# Design review: a minibinder against mL53

The binder covers a mixed surface on large ribosomal subunit protein mL53 from Onygenales: a helical face with both nonpolar and basic side chains, a proline and phenylalanine pair in a loop, and neighbouring strand residues.

Target sequence: MSIPLHTITSLRTTFSPFSPFSKSCRLFISLLQNPSTANPASPTHINIDITQLPRGSKQLPEMTVGFKGGKELRLEVGRLRMGFKDVVEEVGRIGRLLAKEESLKGDGQRGNTGSS

Starting minibinder, 93 residues: SPLSKKEIIEIYKEIIKLIRKRIKNFDESMFKILGKEFEKYGLLFLADIVRNIEIIYKNLVKKYGSKKKAEKEIKKYLKDMIKWLKDIIEELQ

Backbone model:
């Protein structure tokens, strides 16, 4: 698993929980929620907002992932037929980039040539 | 602190055990029991799903006029949740 969860601040998702087309949504939510990320007092808290579609709805599932710094990633998982691994790869790609940027700001450049 | 992959897998295994127990010992109080246990583990989505399943159960009891028929249908939803959790464990391994 390659998603740095600490880079994620929110998930907004719309889907029908029992539809076969929503499997990636419910699996991804289940991956993000644990005792640490569900605790609003935790620095790793992820705010998850779910809009459940009624049965028989023709609306396709989608999700929007919010990251530290305000960046958002919208995933039209129904339209693009994204499976769970596709979602993890896309979210992980952005999360890893942000984690790298965070590390570089905190530690400065390699070699610490800016010691002044 | 973030949970390790192994810790997350163990939580999901415990949740599967809880759901299996309720499939075997079906009782109407199980919806609130499972909901509280899921919330204890921070699994707020699954807690919401169990609340929806309770509503479905009550509607099925009215529709069928039979708690046994409603129970049979609700067990299908609970078994599906187990499949979801098993899929997560496989992806984490």

The starting design engages mainly through its third and fourth helices. From helix 3, Phe45 lies against target Phe15, Arg26, Ile29 and Ile50, while Ile49 meets target Pro17 and Phe18. From helix 4, Trp84 rests on target Arg26, and Ile88 on target Leu27 and Ser30.

All structures and all effects of edits described here are computed, not measured. Each step edits the best design so far, the incumbent, and is judged against it.

## 1. Y77D

The Y77D mutant is expected to bind the target more avidly than the starting design. Tyr77, in binder helix 4, lies against target Phe18 and hydrogen-bonds to target Arg55. Aspartate keeps the Phe18 contact and forms a salt bridge with the arginine, a plausible source of the gain.

Elsewhere, binder Asp48 and Asn52 add contacts with target Gln52, and binder Asp80 reaches target Phe18. Binder Tyr12 loses its hydrogen bond to the backbone of target Ser30, and binder Phe45 leaves target Phe15 and Arg26. Y77D is carried forward.

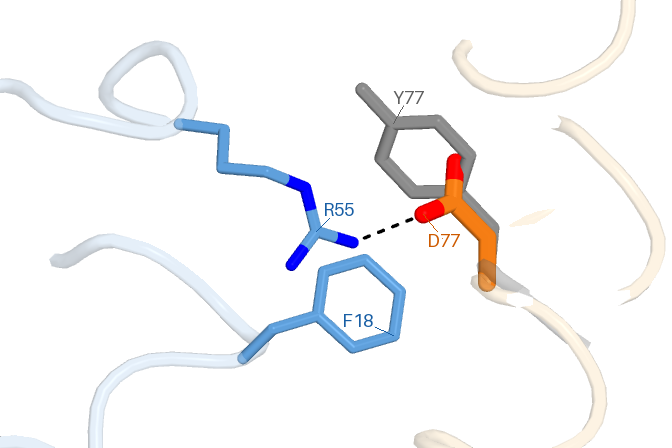
Y77D beside target Phe18 and Arg55, with the old binder laid onto the new pose, the old side chain gray, the new one orange and target residues blue. Each close-up shows one of several predicted models, with close polar atoms joined by dashes; the text follows the consensus of the predictions, so the two can differ.

## 2. D77E

If the incumbent is edited by D77E, it is predicted to bind far less strongly. Asp77 touches target Phe18 and pairs with target Arg55, whereas the glutamate variant cannot be placed reliably. The charge is the same, so the extra methylene probably spoils the fit. Asp77 stays.

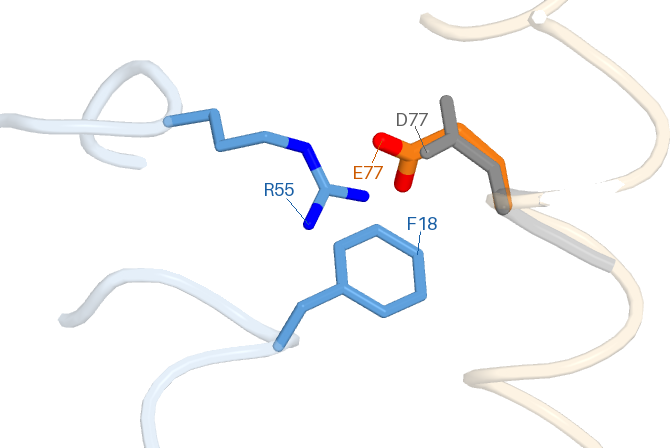
D77E with target Phe18 and Arg55, the variant laid onto the earlier design's pose.

## 3. D87W

Here is what D87W does to this binder: it sharply lowers predicted affinity. Asp87 in helix 4 only grazes target Lys23 and Leu27, yet tryptophan leaves the binding mode uncertain. Losing a negative charge near the lysine may matter more than that light contact suggests. The edit is dropped.

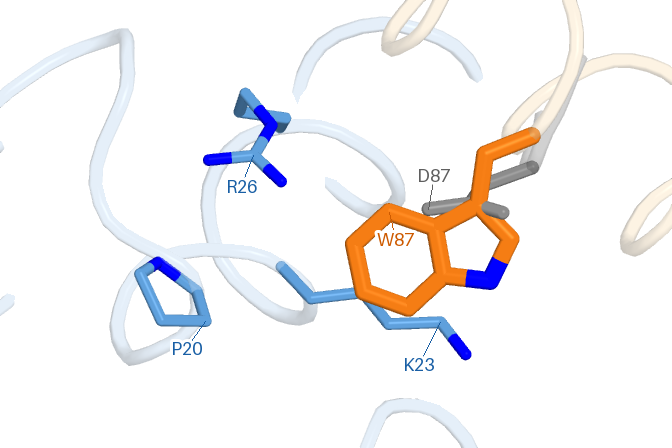
D87W with target Pro20, Lys23 and Arg26.

## 4. W84S

The W84S mutant is expected to bind far less avidly than the incumbent. Trp84 in helix 4 spreads across target Phe18 and Arg26, and no dependable complex emerges with serine. A small polar side chain presumably cannot replace the broad face of the indole. Trp84 is retained.

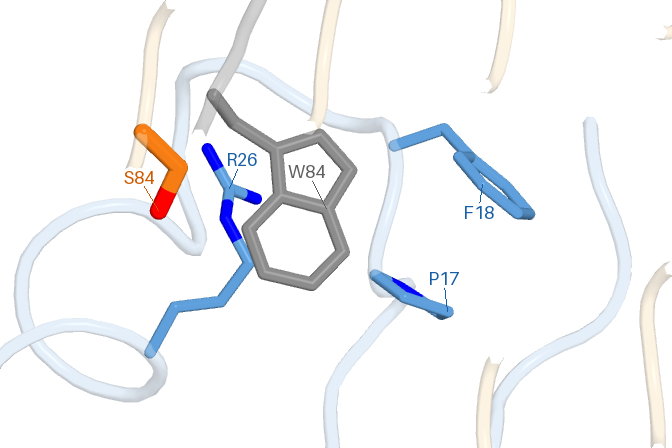
W84S with target Pro17, Phe18 and Arg26.

## 5. L3P

With L3P, the binder is predicted to hold the target more strongly. In the incumbent, Leu3 sits in a loop near the binder's amino terminus and touches target Pro35. Proline touches both target Asn34 and Pro35, and its ring restricts the backbone, which may steady the loop. L3P joins the incumbent.

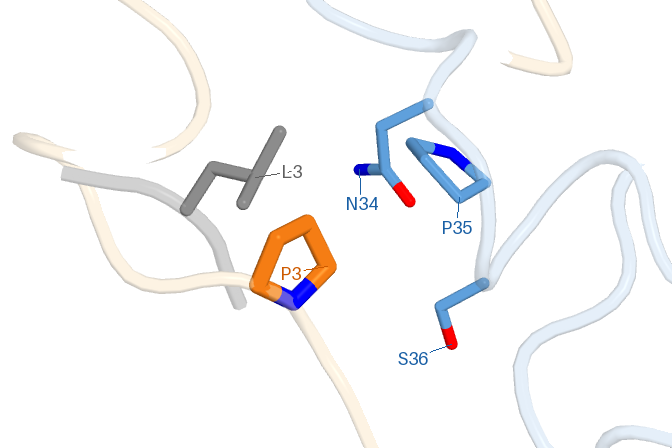
L3P with target Asn34, Pro35 and Ser36.

## 6. N52L

The computed effect of N52L is a large fall in affinity. Binder Asn52, in helix 3, lies against target Gln52 and hydrogen-bonds to it. A leucine side chain cannot make that bond, which may be why the variant finds no reliable position on the target. The asparagine stays.

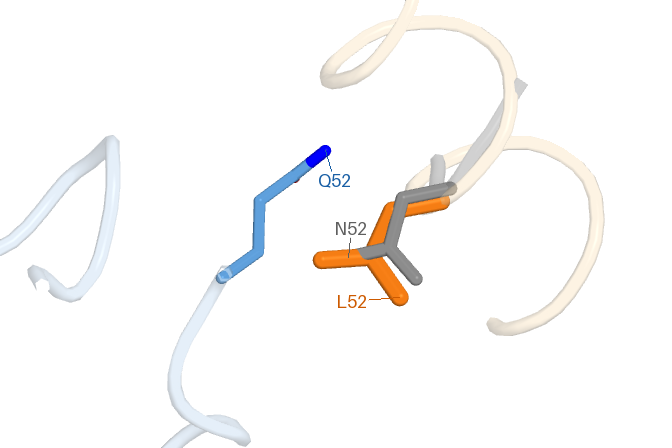
N52L with target Gln52, the variant laid onto the earlier design's pose.

## 7. L44A

The L44A mutant is predicted to bind much less avidly than the incumbent. Leu44 in helix 3 nestles against target Gln33 and Ala38, and its backbone hydrogen-bonds to that glutamine. With alanine the placement becomes uncertain, perhaps because a methyl group fills too little of this space. Leu44 is kept.

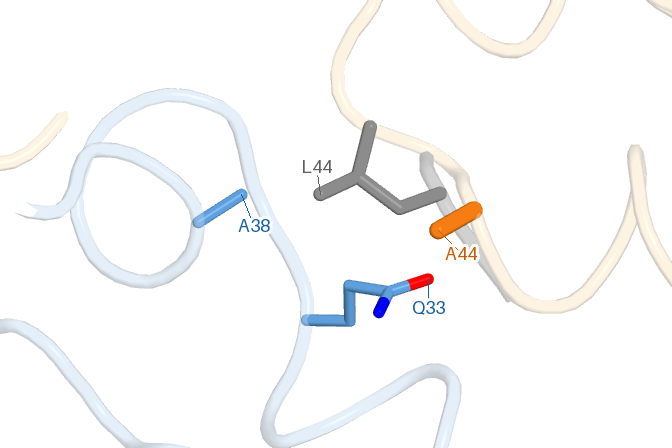
L44A with target Gln33 and Ala38.

## 8. I88V

If the incumbent is edited by I88V, it is expected to bind more strongly. At this helix 4 position, both side chains rest on target Leu27 and Ser30, and the only contact change is that binder Pro3 leaves target Pro35. The smaller valine may sit more comfortably, but the contacts do not explain the gain. I88V is carried forward.

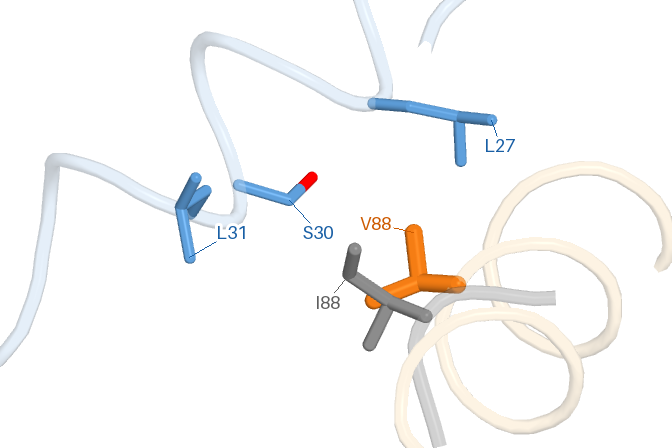
I88V with target Leu27, Ser30 and Leu31.

## 9. L44E

Here is what L44E does: it greatly lowers modelled affinity. Glutamate preserves the backbone hydrogen bond to target Gln33 but gives up leucine's packing against target Gln33 and Ala38. A carboxylate seems poorly suited to this spot, and a new contact between binder Ile49 and target Phe18 does not compensate. The incumbent stands.

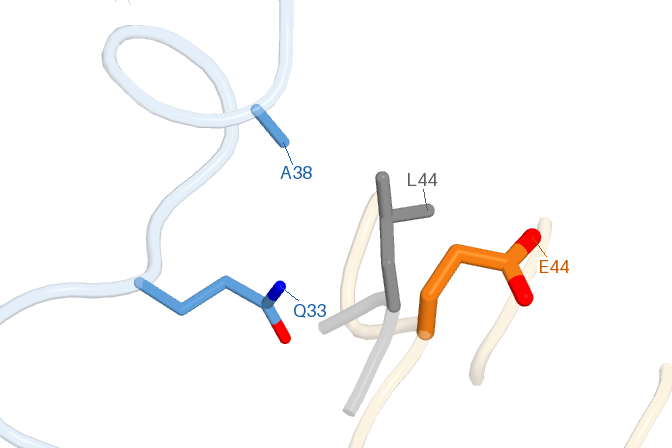
L44E with target Gln33 and Ala38.

## 10. I49M

The I49M mutant is expected to bind far less avidly than the incumbent. Ile49 in helix 3 sits on target Pro17, while the methionine variant has no trustworthy bound arrangement. Both residues are hydrophobic, so isoleucine's compact, branched shape probably matters. Ile49 stays.

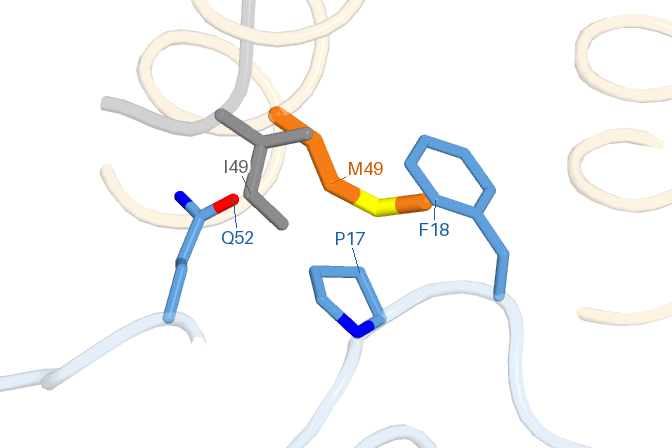
I49M with target Pro17, Phe18 and Gln52.

## 11. D87P

With D87P, the binder is predicted to bind much less strongly. Where Asp87 skims target Lys23 and Leu27, proline contacts target Phe84. Binder Pro3 moves from target Asn34 to Ser36, and binder Tyr12 and Ile56 gain contacts. Meanwhile, binder Leu44 leaves target Ala38, and binder Asp48 loses its backbone hydrogen bond to target Gln52.

As with tryptophan, the missing charge is a likely cost, and proline may also distort helix 4. The edit is dropped.

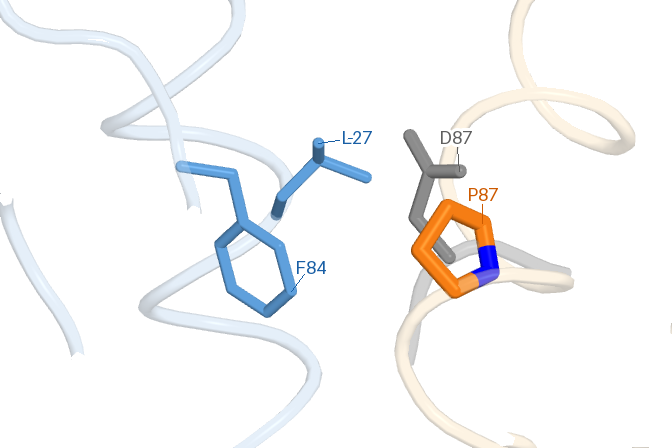
D87P with target Leu27 and Phe84, the old binder laid onto the new pose.

## 12. P3H

P3H lowers computed affinity by a wide margin. Pro3 touches target Asn34, whereas histidine touches target Pro35. Binder Leu44 also stops packing against target Gln33, and binder Asp48 loses its bond to target Gln52. This loop position may prefer a compact, rigid residue to either histidine or leucine. Pro3 is retained.

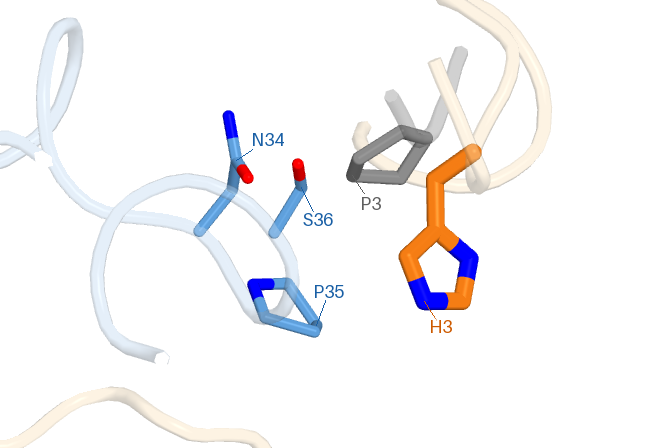
P3H with target Asn34, Pro35 and Ser36.

## 13. D87Y

The D87Y mutant is predicted to bind far less avidly than the incumbent. Tyrosine replaces aspartate's glancing contacts with packing against target Leu27 and Phe84, and binder Pro3, Tyr12 and Trp84 add contacts too. However, binder Leu44 loses its packing against target Gln33 and Ala38, and binder Asp48 its bond to target Gln52.

Tryptophan, proline and tyrosine all remove the charge, which suggests that the acid is worth more here than added packing. Asp87 stays.

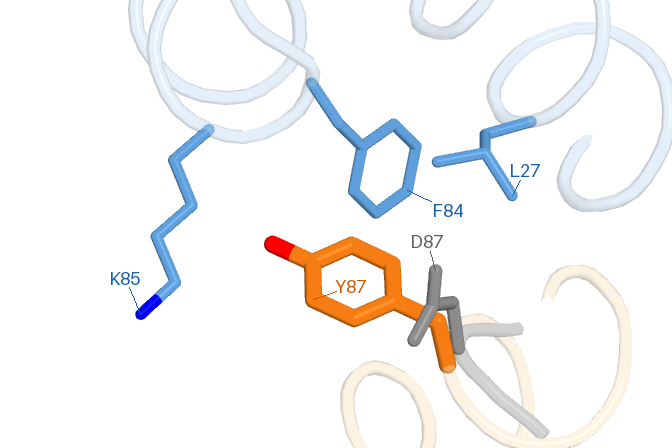
D87Y with target Leu27, Phe84 and Lys85, the old binder laid onto the new pose.

## 14. L44F

If the incumbent is edited by L44F, it is expected to bind much less strongly. Phenylalanine keeps the backbone bond to target Gln33 and the contact with target Ala38, losing only the packing against the glutamine. That small change hardly explains so large a drop, but with alanine and glutamate it points to a preference for leucine's size and shape. Leu44 remains.

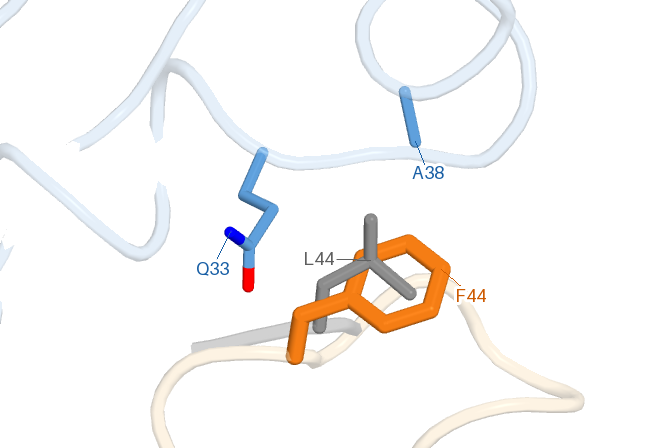
L44F with target Gln33 and Ala38.

## 15. L46Y

Here is what L46Y does to this binder: it raises predicted affinity. Leu46 in helix 3 has no consistent contact with the target, while tyrosine reaches target Ser30 with a hydrogen bond. Neighbouring binder Phe45 trades packing against target Ser30 and Gln33 for target Phe15, Pro17 and Arg26, and binder Leu44 no longer packs against target Gln33.

The gain may come from the new bond, the reseated Phe45 or both. L46Y joins the incumbent.

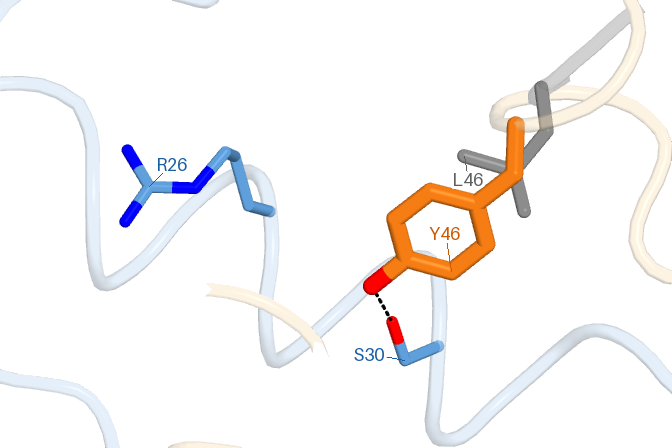
L46Y with target Arg26 and Ser30.

## 16. L43H

The L43H mutant is expected to bind far less avidly than the incumbent. In the loop just before helix 3, leucine and histidine alike merely brush target Gln33. Binder Phe45 loses target Pro17, while binder Ile53 gains target Phe18. These contacts leave the size of the loss unexplained. Leu43 is kept.

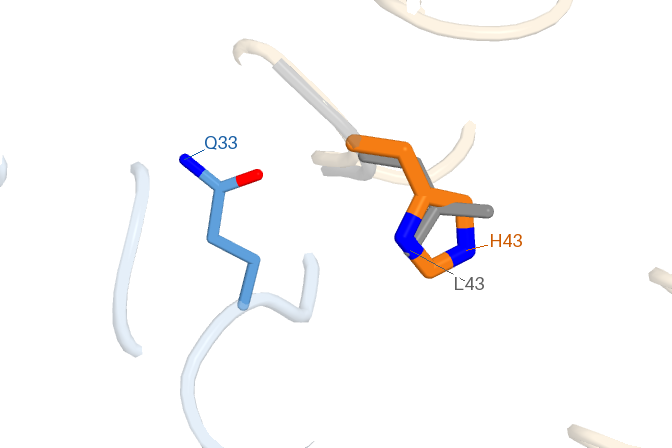
L43H with target Gln33.

## 17. I49T

With I49T, the binder is predicted to bind less strongly. Ile49 now covers target Pro17 and Phe18, and threonine abandons both for a hydrogen bond to target Gln52. Binder Phe45 also engages that glutamine, while binder Asp80 loses target Phe18. The new polar bonds apparently do not repay the lost nonpolar packing, so branching alone seems insufficient. Ile49 stays.

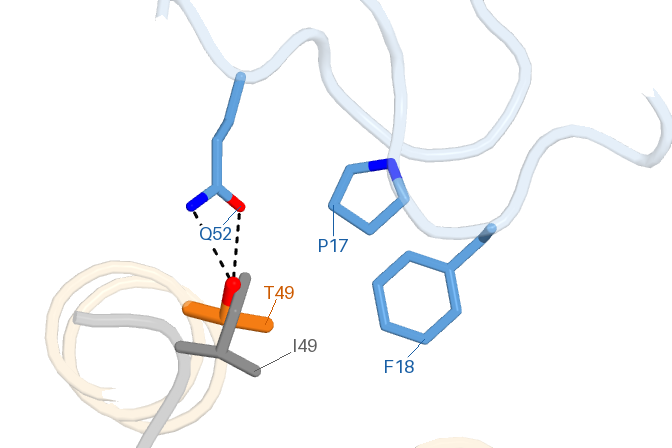
I49T with target Pro17, Phe18 and Gln52.

## 18. D80L

The modelled effect of D80L is lower affinity. Aspartate and leucine at this helix 4 position both lie against target Phe18, so the contacts offer no explanation. A more hydrophobic neighbour for an aromatic ring is not automatically an improvement. Asp80 is retained.

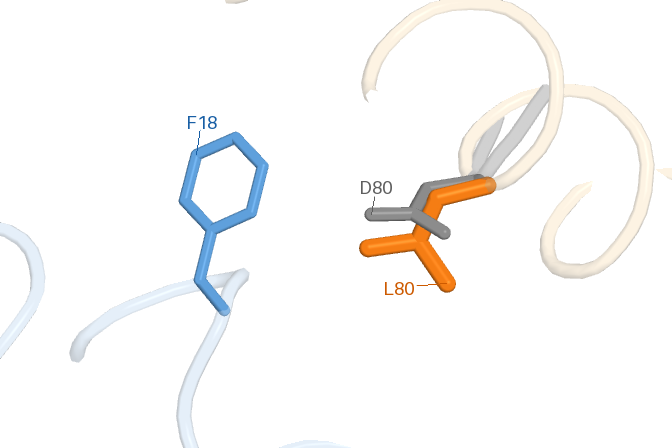
D80L with target Phe18.

## The resulting design

The best design is the incumbent from step 15, L3P+L46Y+Y77D+I88V. It is predicted to bind far more strongly than the starting design, and its interface is modelled with confidence.

Final sequence: SPPSKKEIIEIYKEIIKLIRKRIKNFDESMFKILGKEFEKYGLLFYADIVRNIEIIYKNLVKKYGSKKKAEKEIKKDLKDMIKWLKDVIEELQ

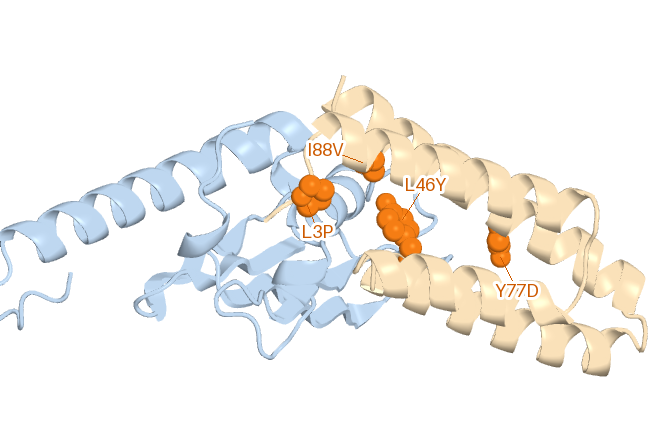
The whole final complex, with the target pale blue, the binder pale orange and the side chains of L3P+L46Y+Y77D+I88V as orange spheres.

## What this target wants from a binder

On binder helix 3, the predictions favor closely fitted nonpolar side chains: leucine at 44 against target Ala38, and isoleucine at 49 over target Pro17 and Phe18. Binder Phe45, never itself edited, lies among target Phe15, Pro17, Arg26, Ile29 and Ile50. Hydrogen bonds surround this packing, from the backbone of binder Leu44 and Phe45 to target Gln33, from binder Tyr46 to target Ser30, and from binder Asp48 and Asn52 to target Gln52.

On helix 4, they favor a broad tryptophan at 84 over target Pro17, Phe18 and Arg26, and a small valine at 88 against target Leu27 and Ser30. Aspartates suit the positions nearby. Binder Asp77 pairs with target Arg55, binder Asp80 borders target Phe18, and in the final complex binder Asp87 touches target Lys23 and forms a salt bridge with target Arg26. In the binder's loops, proline is preferred at 3 and leucine at 43.

The predictions disfavor exchanging the polar residues at binder positions 52, 80 and 87 for hydrophobic ones, lengthening the acid at 77, shrinking Trp84 to serine, altering shape or polarity at 44 and 49, and placing histidine at 3 or 43.